# Substitutions in an antibody Fv against a DUF1573 domain protein

## The starting design

The target is a DUF1573 domain-containing protein from Lutibacter, and the sequence used here may be one domain of it. The binder is an antibody Fv, a heavy variable domain (H:) paired with a light one (L:). Structures and outcomes alike were computed, not measured, so whether any of these designs really binds is unknown. Residues are numbered sequentially along each chain shown.

Target sequence: MKKNILFLLAIAFCTLSYSQNNQGILSFESETIDYGNIEQNADGNRYFVLTNTGNQPIIIEKIKSSCGCTVVSKPDKPILPNKTAKIKVNYATNRIGGFSKMITVYSNASEARKVVRIKGIVNSSKKNIASTTIK

Starting design: VH: QVQLKESGPDLVQPSQTLSLTCTVSGFSLTKSDIHWVRQPPGKGLEWVGTLGILIPPSYNSALKSRLSISRDTSKNQVFLKLSSLETEDTAMYYCTRTENLTVGKDEMDYWGQGTSVTVSS VL: DIQMTQTTSSLSASLGDRVTFSCRASQDIYKVVNWYQQKPDGTVKLLIFYADELASGVPSRFSGSGSGTDYSLTIANLEQEDFATYFCQQAYYPTKTFGSGTKLEIK

A model of the two together, with the target as the first chain:
Amino acid sequence: MKKNILFLLAIAFCTLSYSQNNQGILSFESETIDYGNIEQNADGNRYFVLTNTGNQPIIIEKIKSSCGCTVVSKPDKPILPNKTAKIKVNYATNRIGGFSKMITVYSNASEARKVVRIKGIVNSSKKNIASTTIK
Amino acid sequence: QVQLKESGPDLVQPSQTLSLTCTVSGFSLTKSDIHWVRQPPGKGLEWVGTLGILIPPSYNSALKSRLSISRDTSKNQVFLKLSSLETEDTAMYYCTRTENLTVGKDEMDYWGQGTSVTVSS
Amino acid sequence: DIQMTQTTSSLSASLGDRVTFSCRASQDIYKVVNWYQQKPDGTVKLLIFYADELASGVPSRFSGSGSGTDYSLTIANLEQEDFATYFCQQAYYPTKTFGSGTKLEIK
């Protein structure tokens, strides 16, 4: 009896081991986008490129961003295995100074809460300074 | 001018190994998933397996222990091997593709004409 | 394994009719459903993908709908070439399961 139970448990373990990699995996081309030094009011749009390198579909449930960063678009269809998608984000580049903002991607993937980042430095416009000096 | 063409033996014996080839043209195997689908006489379509680009093949669970799908991208060919053949493996075999360029493109948009395989002594 | 159920094995209709094919998944497949036409000579053609998107070169008399587990294909103004067998397919899970098919026959 115990020998037969152990054999059945071993078979179940083998099947569970075969299925333990049954999950979606979000693989980002880059987990940090560095805007570098940009001028005030420069284009704040950037793309995170991601691929499902797992064997199960991924549904992006929601994306949360810090103040000053807005998610412009996210995938509206499931990201099936071996498929690539984009998340478009915008930083409010009217805000002078350095920034470092987190974006949290919630999904049914292996890392259910995936954090990616944007950073950069927004510099003041030299032309505006010159105009102000005249008047 | 996307084309897929199946080729291989039309009559094989039980316990032997079926070897089929899907020859493609008009697209790159590095950018597409290739599927094998079969249809037993008088029955519906049955998915056999899928060869993806960046992931291992996936197989129909009922066939998995006997099934191998592989490719030779330099020859534009995808291969199906099904071992320990049974008479129930008699079917029309199709290869078909999914364009793997964008999210949401998971449909089998181009199909081969099929090749008939009979498993009989 | 996910099952795709097409309970109707055959339908009869006349030229010019409107017909609807039904397909039910055993669990939510998030609209990742495709529809295929198989002609009597065995050739297979994609009609609809992602539940309701029309494939390239397919006439607008074909349409798809549904969500969750329930999906349908509709053909308006039936033509002679539309008498064929129609399969639904889920592509959400890796197993790519097909329904059993519904044959459309001329009345």
């Amino acid at each position: 009896m115990k020998k037969n139970i152990l054999f059945l448990l071993a078979i179940a373990f083998c099947t569970l081991s075969y299925s333990q990699n049954n999950q979606g995996i979000l693989s980002f081309e880059s987990e940090t986008i560095d805007y570098g030094n940009i001028e005030q009011n420069a284009d704040g749009n950037r793309y995170f490129v991601l691929t499902n390198t797992g064997n199960q579909p991924i549904i992006i449930e929601k994306i949360k961003s810090s103040c000053g960063c807005t998610v412009v678009s996210k995938p509206d269809k499931p990201i099936l295995p071996n498929k690539t998608a984009k998340i478009k984000v915008n930083y409010a580049t009217n805000r002078i100074g350095g920034f470092s903002k987190m974006i949290t991607v919630y999904s049914n993937a292996s890392e259910a809460r995936k954090v990616v980042r944007i950073k950069g430095i927004v510099n003041s416009s030299k032309k505006n300074i010159a105009s102000t000096t005249i008047k | 001018q996307v084309q897929l063409k199946e080729s291989g033996p039309d009559l094989v014996q039980p316990s032997q190994t079926l070897s089929l080839t899907c020859t493609v043209s008009g697209f790159s195997l590095t950018k597409s998933d290739i599927h094998w689908v079969r249809q037993p006489p008088g029955k519906g379509l049955e998915w056999v397996g899928t060869l993806g680009i960046l992931i291992p093949p996936s197989y129909n669970s009922a066939l998995k222990s006997r099934l191998s799908i592989s490719r030779d991208t330099s020859k534009n060919q995808v291969f199906l091997k099904l071992s320990s053949l049974e008479t129930e493996d008699t079917a029309m075999y199709y290869c078909t593709r999914t364009e793997n360029l964008t999210v949401g493109k998971d449909e089998m948009d181009y199909w081969g004409q099929g090749t008939s395989v009979t498993v009989s002594s | 394994d996910i099952q795709m159920t097409q309970t109707t094995s055959s339908l009869s209709a006349s030229l010019g009719d409107r017909v609807t094919f039904s397909c039910r998944a055993s669990q939510d497949i998030y609209k990742v459903v495709n529809w295929y036409q198989q002609k009597p000579d065995g050739t297979v053609k994609l009609l609809i993908f992602y539940a309701d998107e029309l494939a390239s070169g397919v006439p607008s008399r074909f349409s798809g709908s549904g969500s969750g587990t329930d999906y349908s294909l509709t053909i308006a103004n039936l033509e002679q070439e539309d008498f064929a067998t129609y399969f639904c397919q889920q592509a959400y899970y890796p197993t790519k399961t097909f329904g059993s098919g519904t044959k459309l026959e001329i009345k």

In the starting model, the Fv sat across two loops of the target and a neighboring strand. The light chain covered the loops: L:Y30 and L:V32 in CDR-L1 rested on target I59 and P78, L:Y92 in CDR-L3 lay against P57, I59 and P78, and in CDR-L2 L:Y50 packed on K77 while L:E53 formed a salt bridge with it. The heavy chain leaned toward the strand. H:L54 and H:I55 in CDR-H2 met N82, and in CDR-H3 H:V103 touched A85, H:D106 touched L80, and the backbone of H:K105 hydrogen-bonded to K83.

Each variant below was compared with the working design, the best one so far.

## L:P94D

This substitution in CDR-L3 had a negative predicted effect, and the working design kept its proline. L:P94 had made only slight contact with target N55 and Q56. The variant's predicted complex was too uncertain for its new contacts to be read. One plausible reason is that aspartate brought a charge to a spot where those two neighbors, both uncharged, offered it no partner.

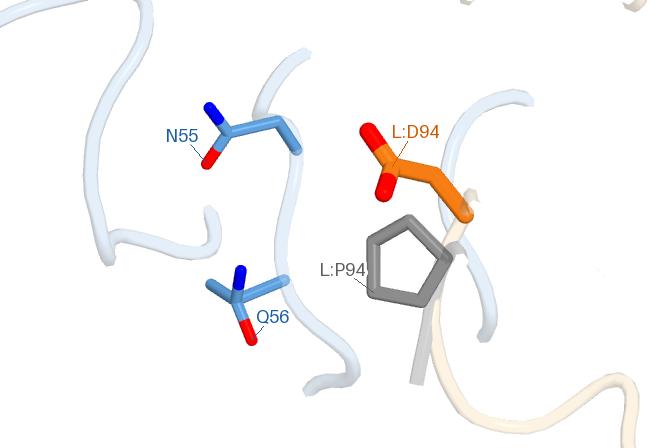
Close-up of L:P94D near target residues N55 and Q56, with the old side chain in gray, the new one in orange and the target in blue. Throughout, dashed lines are the polar contacts of just the one model drawn; only those that persist from model to model count as bonds in the text.

## L:Y50E

The calculation disfavored this CDR-L2 variant, and L:Y50 stayed. The tyrosine had packed on target K77; with glutamate, the model gave no dependable placement. An acid beside a lysine sounds attractive, but L:E53 already paired with K77, so the loss of the broad aromatic ring probably mattered more than the added charge.

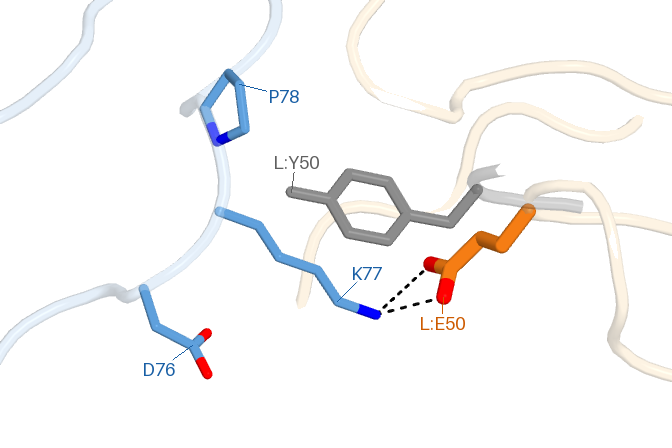
Close-up of L:Y50E near target residues D76, K77 and P78.

## H:I55V + H:T102V

This pair, one substitution in CDR-H2 and one in CDR-H3, was expected to be a weaker binder, and neither change was kept. H:I55 had packed on target N82, while H:T102 had no lasting contact with the target. The new interface could not be read with confidence. Valine is slightly smaller than isoleucine, which may have thinned the packing on N82, but the pair does not show which change was responsible.

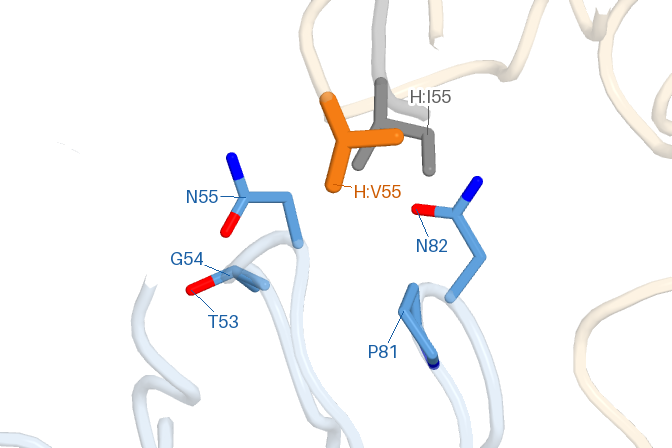
Close-up of H:I55V near target residues T53, G54, N55, P81 and N82.

## L:Y30T + L:V32G

With both CDR-L1 positions changed, the predicted effect was negative, and the working design was left alone. L:Y30 had covered target I59, and L:V32 had covered P78. The variant did not settle into a trustworthy pose. Both replacements are smaller, so the likely cost was lost nonpolar cover over two nonpolar target residues, though their shares cannot be separated.

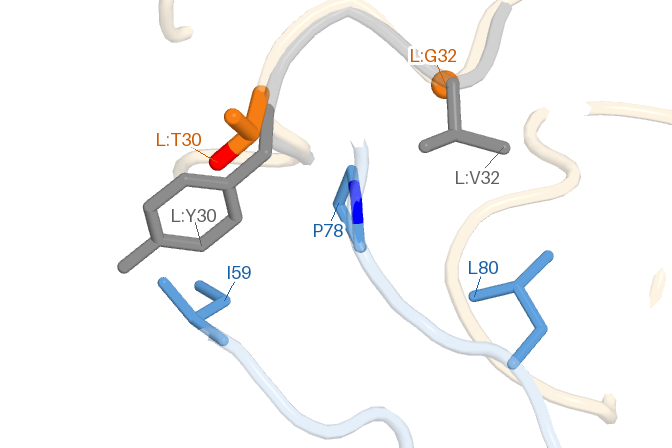
Close-up of L:Y30T and L:V32G, laid onto the earlier design's pose, near target residues I59, P78 and L80.

## H:K105F + H:D106Q + L:Y50L + L:Y92R

This four-part variant was disfavored by the calculation, and none of it was carried forward. Before the change, H:K105 gave a backbone hydrogen bond to target K83, H:D106 packed on L80, L:Y50 on K77, and L:Y92 on P57, I59 and P78. No replacement contacts could be assigned reliably. Arginine in place of L:Y92 put a charge against a nonpolar patch, a plausible contributor, but four simultaneous changes leave the blame undivided.

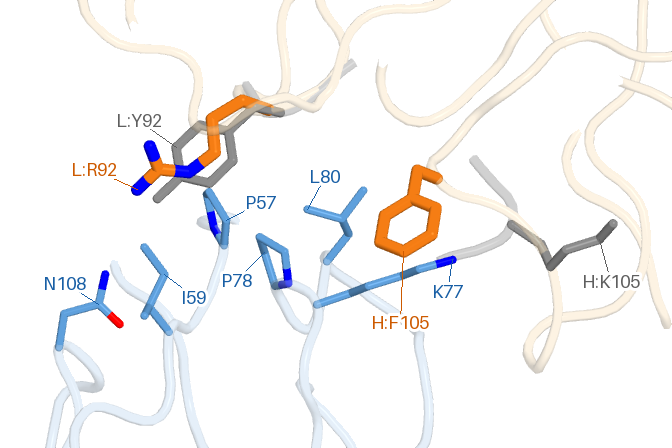
Close-up of L:Y92R and H:K105F, laid onto the earlier design's pose, near target residues P57, I59, K77, P78, L80 and N108.

## H:T102W + H:G104P + L:Y30K + L:Y92S

This combination, too, was expected to bind less strongly, and the working design did not change. H:T102 had no stable target contact and H:G104 only grazed K77, whereas L:Y30 packed on I59 and L:Y92 on P57, I59 and P78. The model of the variant was not firm enough to show what replaced them. Swapping two aromatic rings for polar side chains probably suited those nonpolar neighbors poorly, although the heavy-chain changes may also have contributed.

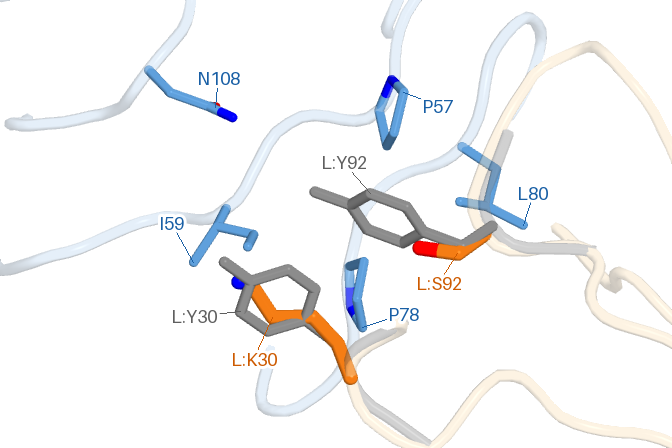
Close-up of L:Y92S and L:Y30K, laid onto the earlier design's pose, near target residues P57, I59, P78, L80 and N108.

## H:V103Y

The predicted effect of this single CDR-H3 substitution was positive and large, and H:Y103 entered the working design. The valine had touched only target A85. The tyrosine packed on P75, K77, I79 and A85, hydrogen-bonded to D76 and to its backbone, and shared a backbone-to-backbone hydrogen bond with T84. Nearby, the backbones of H:N100 and H:L101 gained hydrogen bonds to K83 and T84. Tyrosine probably suited this site because it offers both a large ring and a polar hydroxyl.

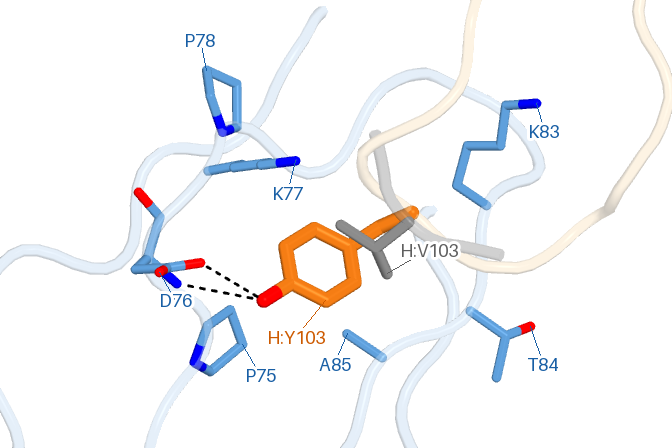
Close-up of H:V103Y near target residues P75, D76, K77, P78, K83, T84 and A85.

## H:T102V + L:Y50G + L:Y92L + L:Y93H

This variant was strongly disfavored by the calculation, and all four original residues remained. L:Y50 had packed on target K77 and L:Y92 on P57, I59 and P78; H:T102 made light contact with K83 and T84, and L:Y93 with Q56. Afterward, the contacts could no longer be placed with confidence. The removal of aromatic surface at L:50 and L:92 is a reasonable suspect, but the grouping proves nothing about either alone.

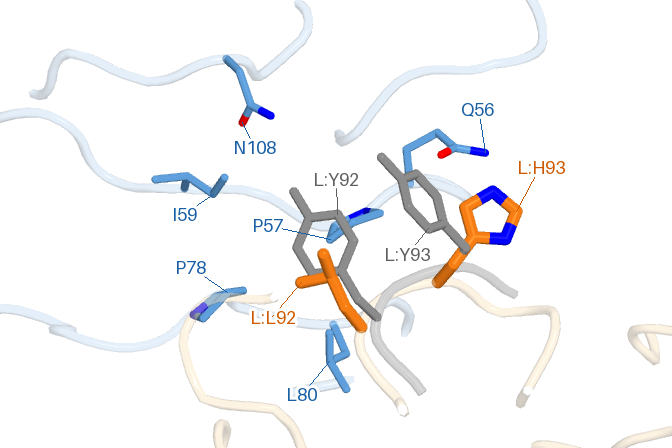
Close-up of L:Y92L and L:Y93H near target residues Q56, P57, I59, P78, L80 and N108.

## H:G104I

On its own, this CDR-H3 substitution was expected to make a much weaker binder, so the glycine stayed. H:G104 had only brushed target K77 and P78, and the isoleucine variant gave no reliable interface. With so little contact to lose, the likelier problem was bulk: glycine has no side chain, and there may have been no room for a large one.

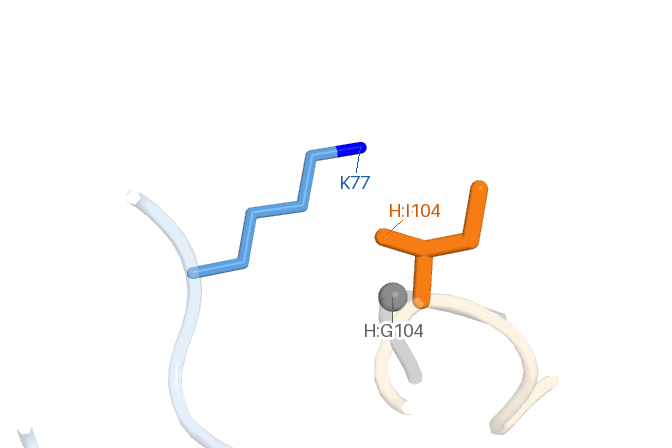
Close-up of H:G104I near target residue K77.

## H:I55L

The calculation saw practically no change from this CDR-H2 substitution, and the working design retained isoleucine. H:I55 had packed on target N82; leucine packed on N82 and also on P81. The two side chains are similar in size and equally nonpolar, which fits the neutral result.

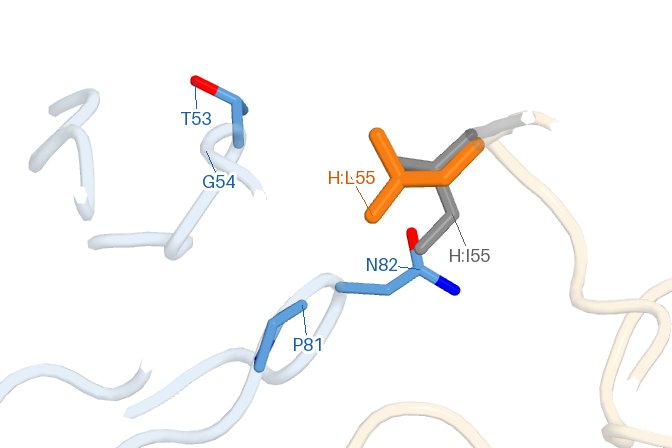
Close-up of H:I55L near target residues T53, G54, P81 and N82.

## H:Y103F

Removing only the hydroxyl from H:Y103 had a negative predicted effect, and tyrosine was retained. Phenylalanine still packed on target P75, K77, I79 and A85, but the hydrogen bonds to D76 disappeared, as did the backbone bonds from H:103 and H:L101 to T84. A new backbone hydrogen bond from H:E99 to K83 did not make up the difference. The ring alone seems not to have been enough; the polar hydroxyl probably helped too.

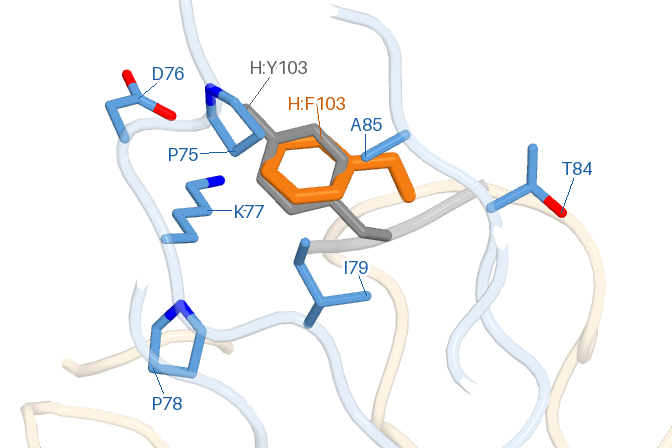
Close-up of H:Y103F near target residues P75, D76, K77, P78, I79, T84 and A85.

## H:L54I + L:Y92F

This pair was favored by the calculation, and both substitutions joined the working design. In CDR-H2, H:L54 had only skimmed target N82, whereas H:I54 packed on it and added a backbone hydrogen bond. In CDR-L3, L:F92 kept the tyrosine's packing on P57, I59 and P78. H:E99 also gained a backbone hydrogen bond to K83. The new contacts were all on the heavy chain, but the pair was not split, so neither substitution can claim the gain.

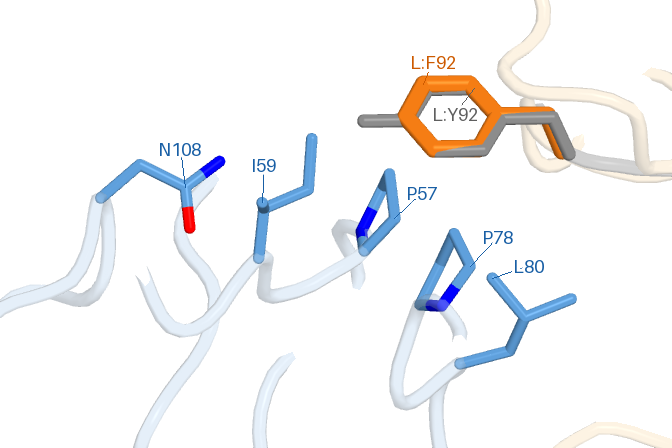
Close-up of L:Y92F near target residues P57, I59, P78, L80 and N108.

## H:D33I + H:I55L + H:D106P + L:A91Q

The predicted effect of these four together was positive, and all were carried forward. In CDR-H1, H:D33 had grazed target N82, while H:I33 packed on it. H:L55 packed on G54 and N82 where isoleucine had met N55 and P81. H:P106 lost the aspartate's packing on L80, and L:Q91 still only grazed L80. Elsewhere, H:E107 began packing on K83, while H:I54 lost its packing on N82 and H:E99 its hydrogen bond to K83. With gains and losses mixed, the contacts do not single out a cause.

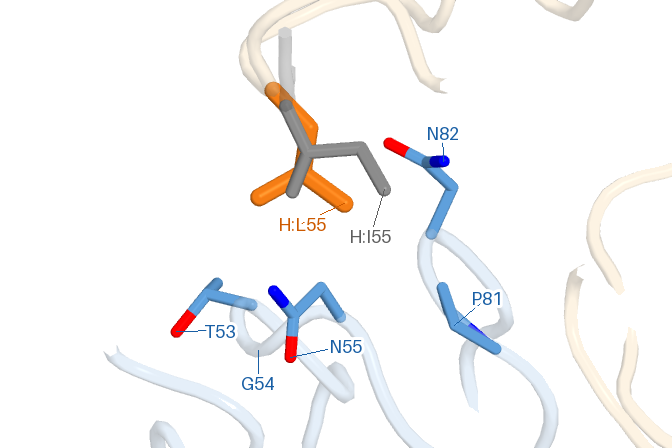
Close-up of H:I55L near target residues T53, G54, N55, P81 and N82.

## H:L55G

Cutting this CDR-H2 side chain away left the prediction about level, and leucine stayed in the working design. H:L55 had packed on target G54 and N82; glycine made no lasting contact. The backbone of H:I53 gained a hydrogen bond to N82, which may have offset the loss.

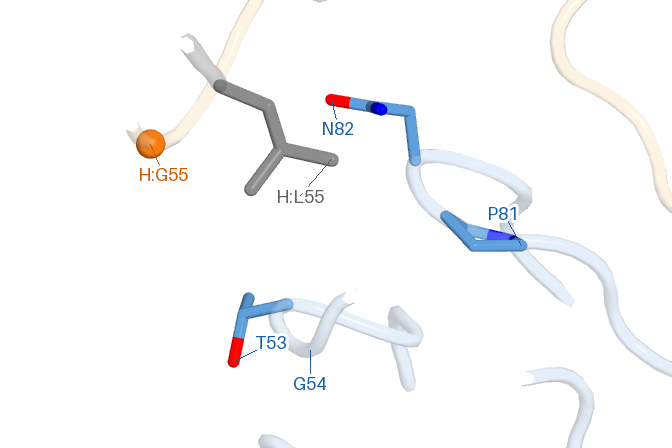
Close-up of H:L55G near target residues T53, G54, P81 and N82.

## H:T102S + H:Y103W + H:K105D + L:Y30L

This group was expected to be a far weaker binder, and nothing from it was kept. H:W103 still packed on target P75, I79 and A85 and kept its backbone bond to T84, but it lost K77 and the hydrogen bonds to D76. H:D105 lost the backbone hydrogen bond to K83, and H:I54 no longer packed on T53. H:S102 touched K83 and T84 as lightly as threonine had, while L:L30 held I59 and added P78. The lost polar contacts probably mattered, though their separate costs are unknown.

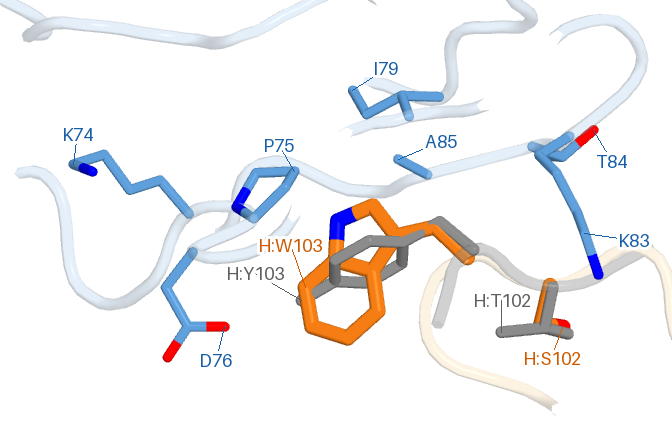
Close-up of H:Y103W and H:T102S near target residues K74, P75, D76, I79, K83, T84 and A85.

## H:I33N + L:P94K

The calculation disfavored this pair, and the working design kept isoleucine and proline. H:N33 only skimmed target N82, where H:I33 had packed, and L:K94 lost the proline's packing on Q56. Both replacements were more polar and made less contact, which fits the decline without dividing it between them.

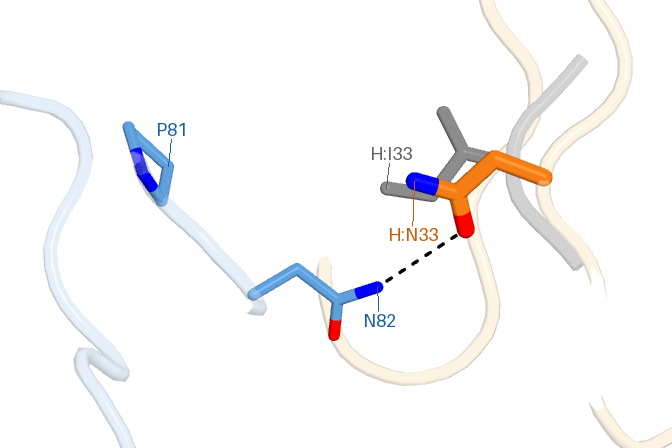
Close-up of H:I33N near target residues P81 and N82.

## The final design

The best design overall was the one formed by H:D33I + H:I55L + H:D106P + L:A91Q on top of the earlier H:V103Y and H:L54I + L:Y92F. It was predicted to be far better than the starting design.

Final design: VH: QVQLKESGPDLVQPSQTLSLTCTVSGFSLTKSIIHWVRQPPGKGLEWVGTLGIILPPSYNSALKSRLSISRDTSKNQVFLKLSSLETEDTAMYYCTRTENLTYGKPEMDYWGQGTSVTVSS VL: DIQMTQTTSSLSASLGDRVTFSCRASQDIYKVVNWYQQKPDGTVKLLIFYADELASGVPSRFSGSGSGTDYSLTIANLEQEDFATYFCQQQFYPTKTFGSGTKLEIK

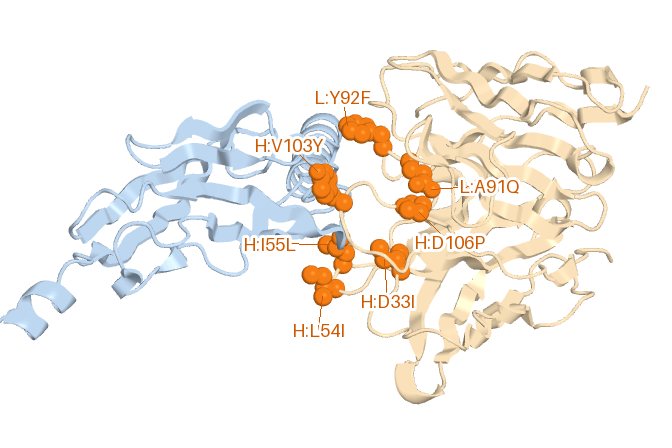
The whole final complex, with the target in pale blue, the binder in pale orange, and the side chains that differ from the start as orange spheres.

## What this target wants from a binder

The predictions favor a tyrosine at H:103 above all. It reaches target P75, K77, I79 and A85 and hydrogen-bonds to D76. Valine and phenylalanine each did worse in direct comparison; tryptophan failed only within a group. Around it, backbone hydrogen bonds from CDR-H3 to K83 and T84 are worth preserving, and H:104 is best left as glycine.

On the light chain, the nonpolar patch of P57, I59 and P78 favors an aromatic ring at L:92. Tyrosine and phenylalanine both appeared in favored designs, while arginine, serine and leucine appeared only in disfavored groups. Tyrosine is the safest choice at L:50, against K77: glutamate lost on its own, and leucine and glycine lost in company. L:E53 supplies a salt bridge to the same lysine, but it was never varied. Nonpolar cover from L:Y30 and L:V32 also looks worth keeping, though no variant tested either alone. At L:94, proline is preferable to a charge; aspartate lost alone, lysine only in a pair.

Near N82, nonpolar side chains at H:33 and H:54 belong to the best design, but their individual value was not isolated. H:55 is more forgiving, since isoleucine, leucine and even glycine came out about level in single swaps. The main things to avoid are bulk at H:104, loss of the hydroxyl at H:103, and charge where the target offers only nonpolar or uncharged neighbors.